Fitting a nanobody to a plant TIR domain

This site on a TIR domain-containing protein from rosids poses a problem of oil and water. Nonpolar side chains from helices and strands lie alongside charged and polar groups, and a binder must cover the former without stranding the latter away from solvent. The binder here is a nanobody. All structures are modelled, and every effect on binding is predicted from those models rather than measured.

Target sequence: MKHDVFISFRGTDTRYSFTSHLYDALQRKQIDAYIDDKLDGGEKIEPAILEGIEESFISVVIFSENYADSTFCLRELSKILECMETKQQMVLPVFYRLDPCQVQNLTGSYGDALCKHEKDCGSKEVESWRHALKEIANLKHY

Starting nanobody: QVQLQESGGGLVQPGGSLRLSCAASGTTSRILLLGWYRQAPGKERELVASIFVLDITYYAESVEGRFTISRDNVKNTLYLQMNSLKPEDTAMYYCRDQIRNSWGQGTQVTVSS

The two are predicted to dock like this:
Amino acid sequence: MKHDVFISFRGTDTRYSFTSHLYDALQRKQIDAYIDDKLDGGEKIEPAILEGIEESFISVVIFSENYADSTFCLRELSKILECMETKQQMVLPVFYRLDPCQVQNLTGSYGDALCKHEKDCGSKEVESWRHALKEIANLKHY
Amino acid sequence: QVQLQESGGGLVQPGGSLRLSCAASGTTSRILLLGWYRQAPGKERELVASIFVLDITYYAESVEGRFTISRDNVKNTLYLQMNSLKPEDTAMYYCRDQIRNSWGQGTQVTVSS
Repeated sequence: MKHDVFISFRGTDTRYSFTSHLYDALQRKQIDAYIDDKLDGGEKIEPAILEGIEESFISVVIFSENYADSTFCLRELSKILECMETKQQMVLPVFYRLDPCQVQNLTGSYGDALCKHEKDCGSKEVESWRHALKEIANLKHY
Repeated sequence: QVQLQESGGGLVQPGGSLRLSCAASGTTSRILLLGWYRQAPGKERELVASIFVLDITYYAESVEGRFTISRDNVKNTLYLQMNSLKPEDTAMYYCRDQIRNSWGQGTQVTVSS
């Protein structure tokens, strides 16, 4: 494993708030955290990001208000779910200023985002994102 | 390596409370995810609660609202406050560094009327 932690997050929501605090806390403990510095305009996941997910002991997913607006975040989330299911990678959901029920039940901003994505993306891909959101938001760690 | 030592178990009546402690020693840097597990006789070991950096916590459904995980980073000690104890909470309780897969020796909790 190249990294201890991969952090999936919506940059416009948390890059300079919760995510920077988490990163600093991990750094103080000498934990190697992979944080994607890509700007929020990117839609295509770079191969290095996919490798970063695969090569981390833990993936931390920061669910914030606008996480599901980003198809980049949702594609990361799908890869995280794949690694959890195929490699038993540990996944930790964090709900930042967000009621977990909103993600678990796909309501509010999450429901709105997925409805919008159905217009712009294939229905199979959007269904995979619904599945990943529900699976990861309902994790009880073992 | 990290060494983990549990304490605080015992016999308690239903509805009672206990606080378990887990002292961590050795190379305690890079401890990322600590947890409490339990194993009842004839059952598999199960996660009860875990705690991540910034005190982000996770609980098994069966204990949520009754148990509280916490830690003292100065003392390198993990705690489990167990309230409203039920007979089904009877088990050997283990502390674990979930990343390094390091386990303590366990402390027995018995809830009987």

Numbering runs sequentially along each chain, without an antibody scheme. Target residues are labelled as such, and all others belong to the nanobody. Each trial is compared with the current lead, initially the starting design.

Problem 1. Tyr58 in CDR2 contacts target Leu92, Pro93 and His141 and hydrogen-bonds to the Pro93 backbone. What does Tyr58→His do?

Solution. It comes out behind in the prediction. His58 holds no lasting contact, and Val53 and Leu54 lose target Lys29 and Phe18, respectively. The shorter ring probably cannot reach tyrosine's partners.

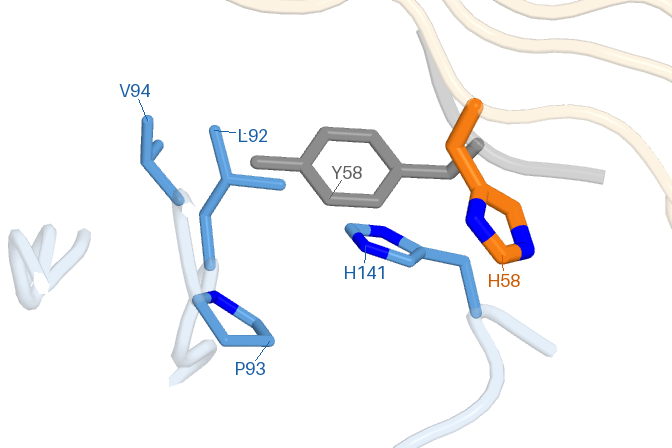
Tyr58→His near target Leu92, Pro93 and His141, with the old side chain gray, the new one orange and target residues blue. Throughout, dashed lines are the polar contacts of just the one model drawn; the discussion ignores those that don't recur across predictions.

Problem 2. Phe52 in CDR2 rests against target Leu22, Val60 and Leu92. How does Phe52→Tyr fare?

Solution. The prediction puts it far behind, and no reliable binding arrangement emerges. The added hydroxyl may lack room or a hydrogen-bond partner in these oily surroundings.

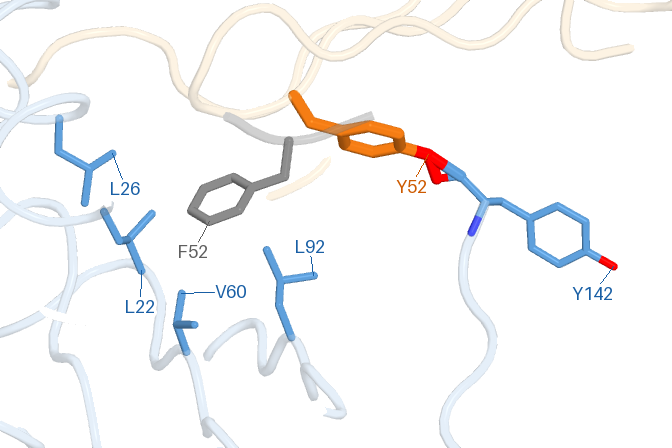
Phe52→Tyr near target Leu22, Val60 and Leu92.

Problem 3. In CDR2, Val53 touches target Leu22, Leu26 and Lys29, while Asp55 has no stable partner. What follows from Val53→Ile with Asp55→Gly?

Solution. The pair comes out ahead in the prediction and becomes the current lead. Ile53 meets target Lys29 and Ile31, and Gly55 stays free. Phe52 and Leu54 gain target Leu26, and Leu54 also gains Lys29, while contacts with target Val5, Val60 and Phe18 lapse. A longer side chain or a more flexible loop could explain this reseating, so neither substitution takes sole credit.

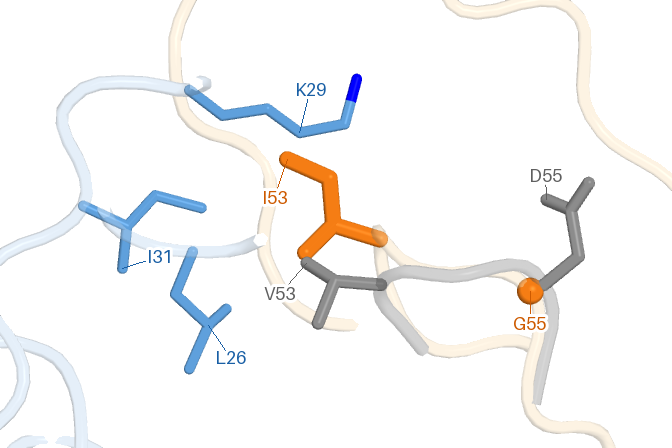
Val53→Ile and Asp55→Gly near target Leu26, Lys29 and Ile31, with the old binder laid onto the new pose.

Problem 4. Leu32 in CDR1 lies against target Asp4, Ile31 and Ile58, and Leu54 in CDR2 against target Leu22, Ala25, Leu26 and Lys29. How do Leu32→Phe and Leu54→Met perform together?

Solution. They fall far behind in the prediction, leaving the nanobody's placement uncertain. Both remain nonpolar, so shape is the likelier cause, though either could be responsible.

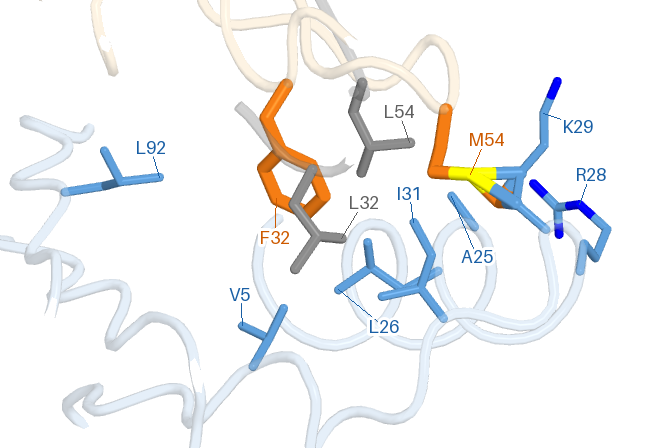
Leu32→Phe and Leu54→Met near target Ala25, Leu26, Lys29 and Ile31.

Problem 5. Arg30 in CDR1 forms a salt bridge with target Asp4, and Ile99 in CDR3 touches target Phe57, Ile58 and Met90. What comes of Arg30→Lys with Ile99→Val?

Solution. This design comes out ahead in the prediction and is carried forward as the current lead. Lys30 preserves the salt bridge, and Val99 keeps target Phe57 and Ile58 but releases Met90. These contacts do not explain the gain or show which substitution supplies it.

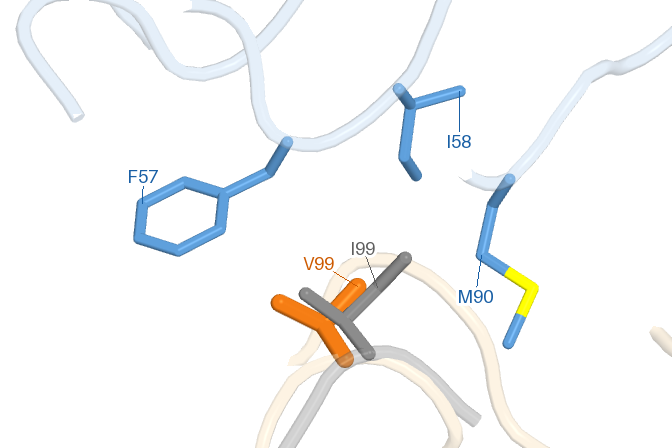
Ile99→Val near target Phe57, Ile58 and Met90.

Problem 6. Leu32 still meets target Asp4, Ile31 and Ile58, and Phe52 now meets target Leu26, Ile58 and Leu92. What happens with Leu32→Phe and Phe52→Tyr?

Solution. The combination lands far behind in the prediction, with no dependable model of the complex. Tyr52 alone did the same earlier, so this says little about Phe32.

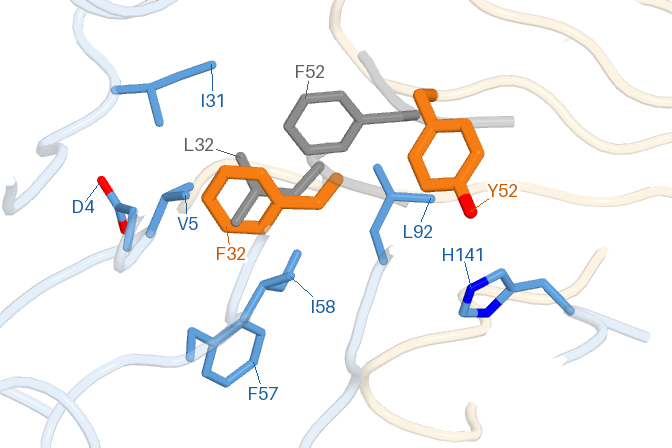
Leu32→Phe and Phe52→Tyr near target Asp4, Ile31, Ile58 and Leu92.

Problem 7. In the current lead, Tyr58 touches target Leu92 and Pro93 and retains its backbone hydrogen bond. How does Tyr58→His fare in this setting?

Solution. Again it comes out behind in the prediction. His58 reaches only target Leu92, which Leu33 loses. The missing hydrogen bond is a plausible cost in both histidine trials.

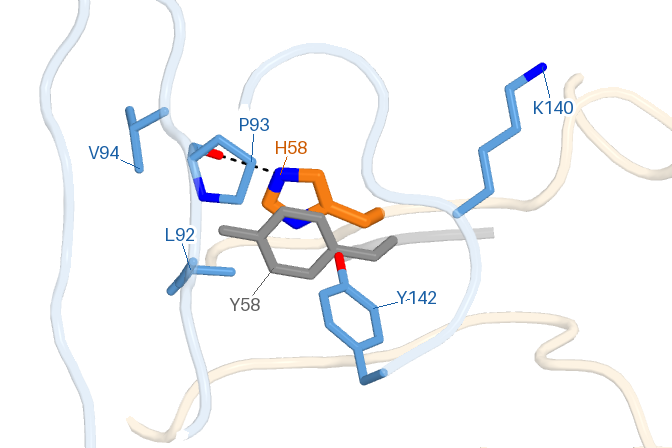
Tyr58→His near target Leu92, Pro93 and Val94.

Problem 8. Lys30 pairs with target Asp4. What is the effect of Lys30→Ile?

Solution. The prediction places it far behind. Ile30 touches target Ile31, but the salt bridge disappears and Ile53 loses target Lys29. A nonpolar contact seems a poor exchange for a charge partner beside the aspartate.

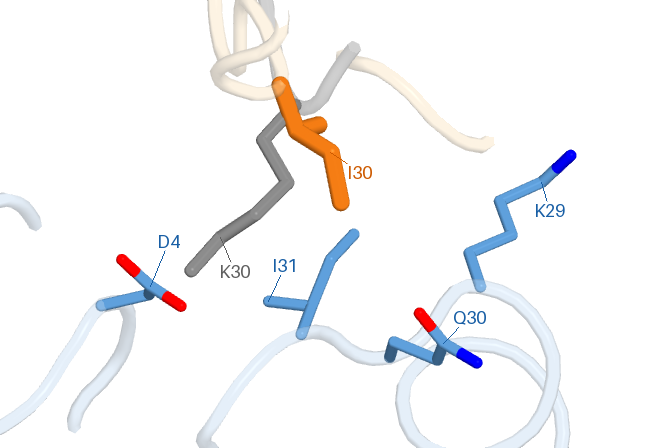
Lys30→Ile near target Asp4 and Ile31.

Problem 9. Tyr58 lies along target Leu92 and Pro93, hydrogen-bonded to the latter's backbone. Where does Tyr58→Lys leave the design?

Solution. It ends up behind in the prediction. Lys58 bonds to the backbone of target Leu139 instead, Leu33 loses target Leu92, and Lys30 settles against target Asp4. Like histidine, lysine apparently cannot reproduce tyrosine's combination of broad ring and well-placed hydroxyl.

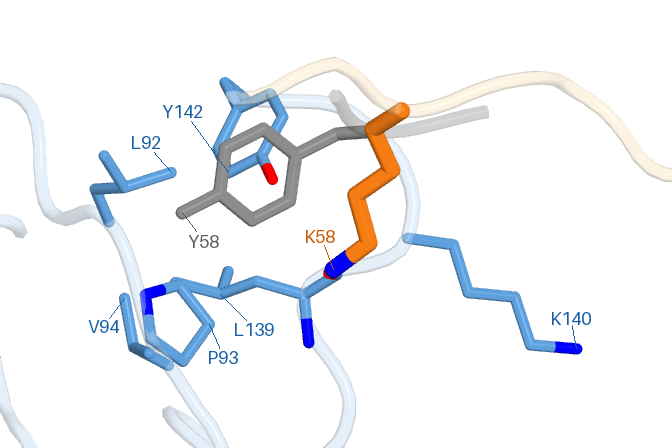
Tyr58→Lys near target Leu92, Pro93 and Leu139.

Problem 10. Lys30 offers target Asp4 a positive charge. What about Lys30→Gln, which is polar but neutral?

Solution. Glutamine comes out behind in the prediction, though less severely than isoleucine. It trades the salt bridge for a hydrogen bond to the backbone of target Lys29. Polarity seems to recover only part of what charge provides.

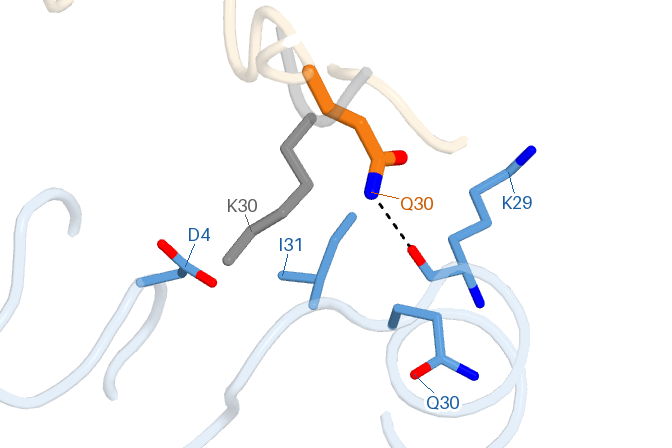
Lys30→Gln near target Asp4 and Lys29.

Problem 11. Ile56 in CDR2 only grazes target Val94. What does Ile56→Ser do?

Solution. It drops far behind in the prediction. Ser56 has no persistent contact. Leu33 and Tyr58 leave target Leu92 and pick up target Tyr142 and His141, respectively, while Leu54 loses target Leu22. These wider shifts suggest that isoleucine helps position its neighbours.

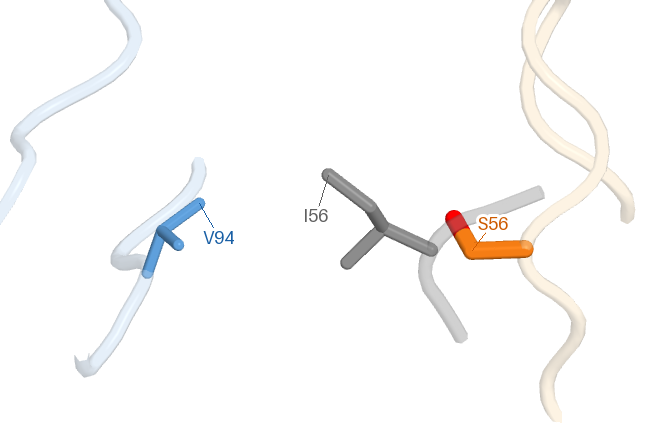
Ile56→Ser near target Val94.

Problem 12. Leu33 in CDR1 sits against target Met90 and Leu92, and Tyr59 in CDR2 brushes target Lys140. How do Leu33→Phe and Tyr59→Met fare?

Solution. Together they come out far behind in the prediction. Phe33 keeps leucine's partners, Met59 makes no lasting contact, and Lys30 nestles against target Asp4. The contacts offer little explanation for so large a loss.

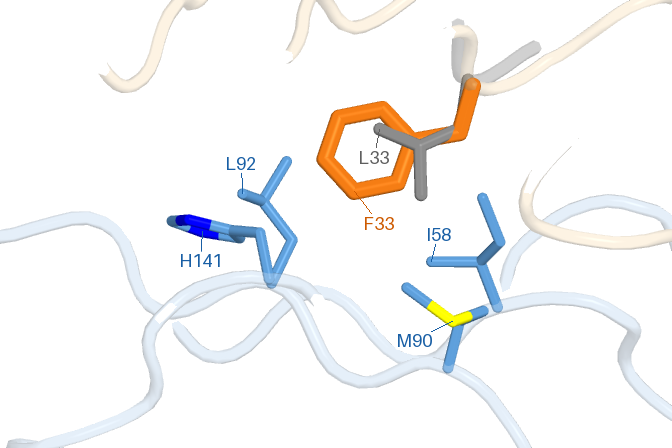
Leu33→Phe near target Met90 and Leu92.

Problem 13. Leu33 covers target Met90 and Leu92, with Tyr59 just reaching target Lys140. What results from Leu33→Glu with Tyr59→Phe?

Solution. The prediction leaves this pair far behind. Glu33 turns to a salt bridge with target Lys140 and hydrogen-bonds to and rests against target Tyr142. Phe59 is unengaged, and Gln98 picks up target Met90. The polar bonds may not repay the lost nonpolar cover, although Phe59 could also contribute.

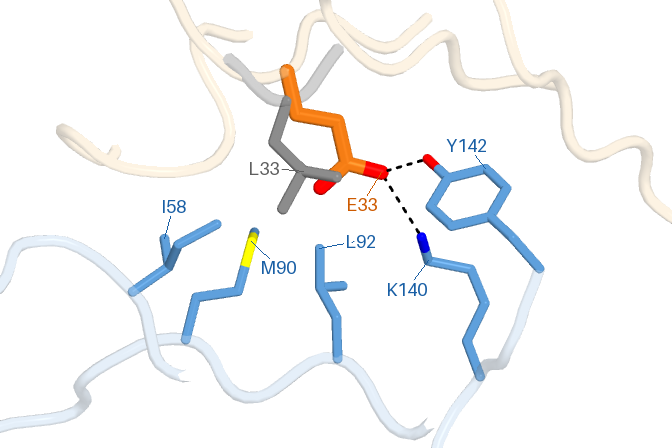
Leu33→Glu near target Met90, Leu92, Lys140 and Tyr142.

Problem 14. Leu32 sits among target Asp4, Ile31 and Ile58. What does Leu32→Tyr do alone?

Solution. It comes out far behind in the prediction, and the model cannot place the nanobody reliably. Both Phe32 designs ended similarly, which suggests too little space for an aromatic ring.

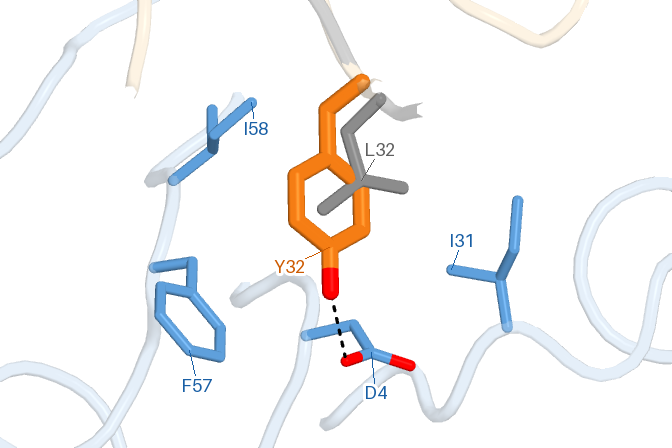
Leu32→Tyr near target Asp4, Ile31 and Ile58.

Problem 15. Leu33 touches target Met90 and Leu92, and Leu54 touches target Leu22, Ala25, Leu26 and Lys29. What is the outcome of Leu33→Phe with Leu54→Met?

Solution. This design finishes far behind in the prediction. Both positions keep their partners, Phe33 adds target His141, and Lys30 leans against target Asp4. Contacts alone do not explain the result. Crowding is possible, but neither substitution is tested separately.

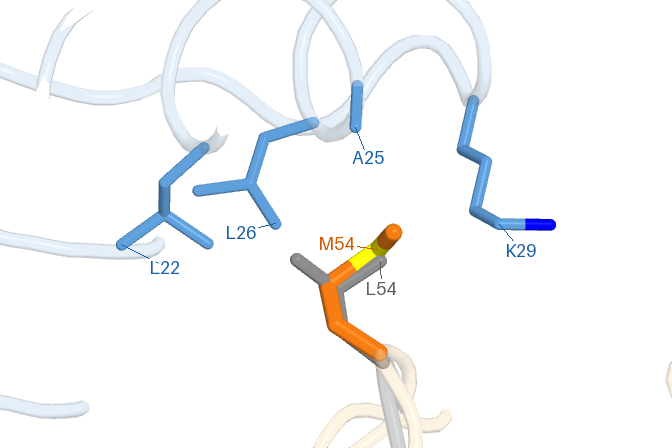
Leu54→Met near target Leu22, Ala25, Leu26 and Lys29.

Problem 16. Phe52 meets target Leu26, Ile58 and Leu92, and Tyr58 meets target Leu92 and Pro93. What follows from Phe52→Val with Tyr58→Pro?

Solution. They come out far behind in the prediction, without a trustworthy docked structure. Valine may leave a cavity, while proline removes the hydroxyl and could distort the backbone. Their effects cannot be separated.

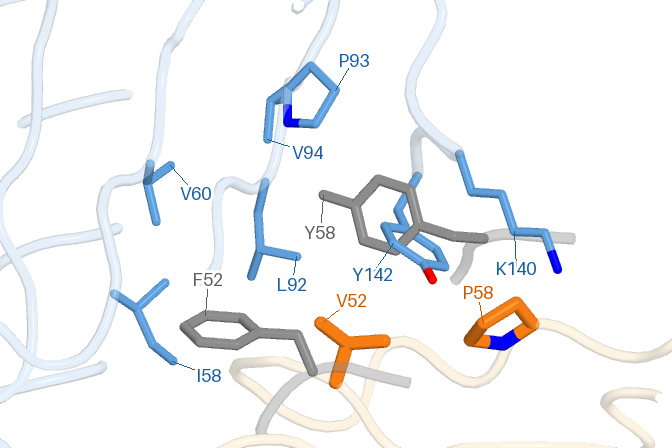
Phe52→Val and Tyr58→Pro near target Ile58, Val60, Leu92 and Pro93.

Problem 17. Leu54 lies against the target helix at Leu22, Ala25, Leu26 and Lys29. How does Leu54→Val fare?

Solution. Valine comes out ahead in the prediction and enters the current lead. It gives up target Leu22 but keeps the others, and Phe52 regains target Val60. The shorter side chain may let the neighbouring ring seat more deeply.

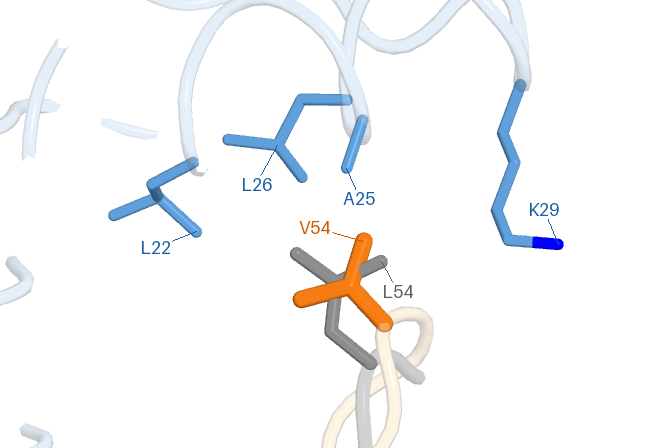
Leu54→Val near target Leu22, Ala25, Leu26 and Lys29.

Problem 18. Leu33 still rests on target Met90 and Leu92. What does Leu33→Met do?

Solution. It comes out about level in the prediction, and leucine stays. Met33 keeps the same partners, and Gln98 gains target Met90. A flexible nonpolar chain of similar size appears to serve equally well.

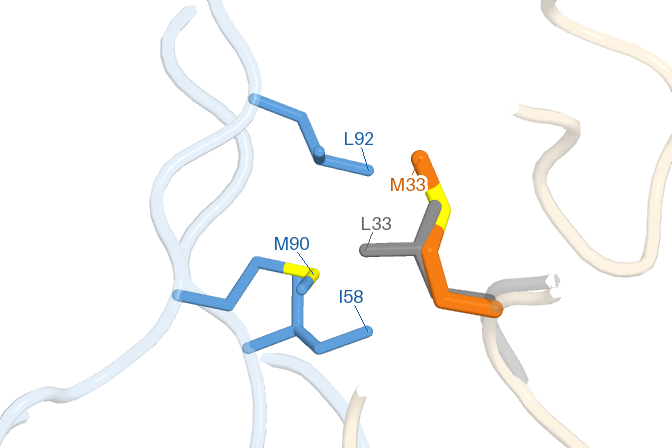
Leu33→Met near target Ile58, Met90 and Leu92.

The best design overall carries Arg30→Lys, Val53→Ile, Leu54→Val, Asp55→Gly and Ile99→Val. It comes out far ahead of the start in the prediction, and its interface is modelled with confidence.

Final nanobody: QVQLQESGGGLVQPGGSLRLSCAASGTTSKILLLGWYRQAPGKERELVASIFIVGITYYAESVEGRFTISRDNVKNTLYLQMNSLKPEDTAMYYCRDQVRNSWGQGTQVTVSS

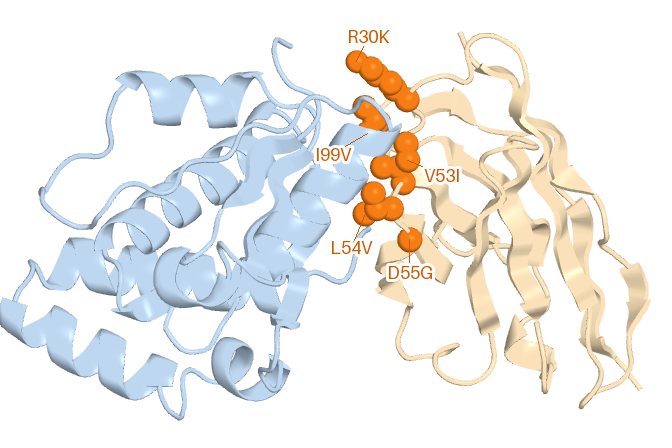
The whole final complex, with the target pale blue, the nanobody pale orange and side chains that differ from the start as orange spheres.

For this target, the predictions favor a closely fitted nonpolar centre. Phe52 sits among target Val5, Leu26, Ile58, Val60 and Leu92. Around it, they favor leucine at 32 against target Ile31 and Ile58, leucine or methionine at 33 over target Met90 and Leu92, and compact valine at 54 against the helix. Ile53 and Val99 extend this cover, though each arrives with another substitution. Isoleucine at 56 appears to matter despite little direct contact.

The favored polar anchors are a positive charge at 30 for target Asp4 and tyrosine at 58 for the backbone of target Pro93. The predictions argue against removing either anchor, adding a hydroxyl at 52, placing an aromatic ring at 32 or putting serine at 56. Phenylalanine or glutamate at 33 and methionine at 54 are also suspect, although they appear only in paired substitutions.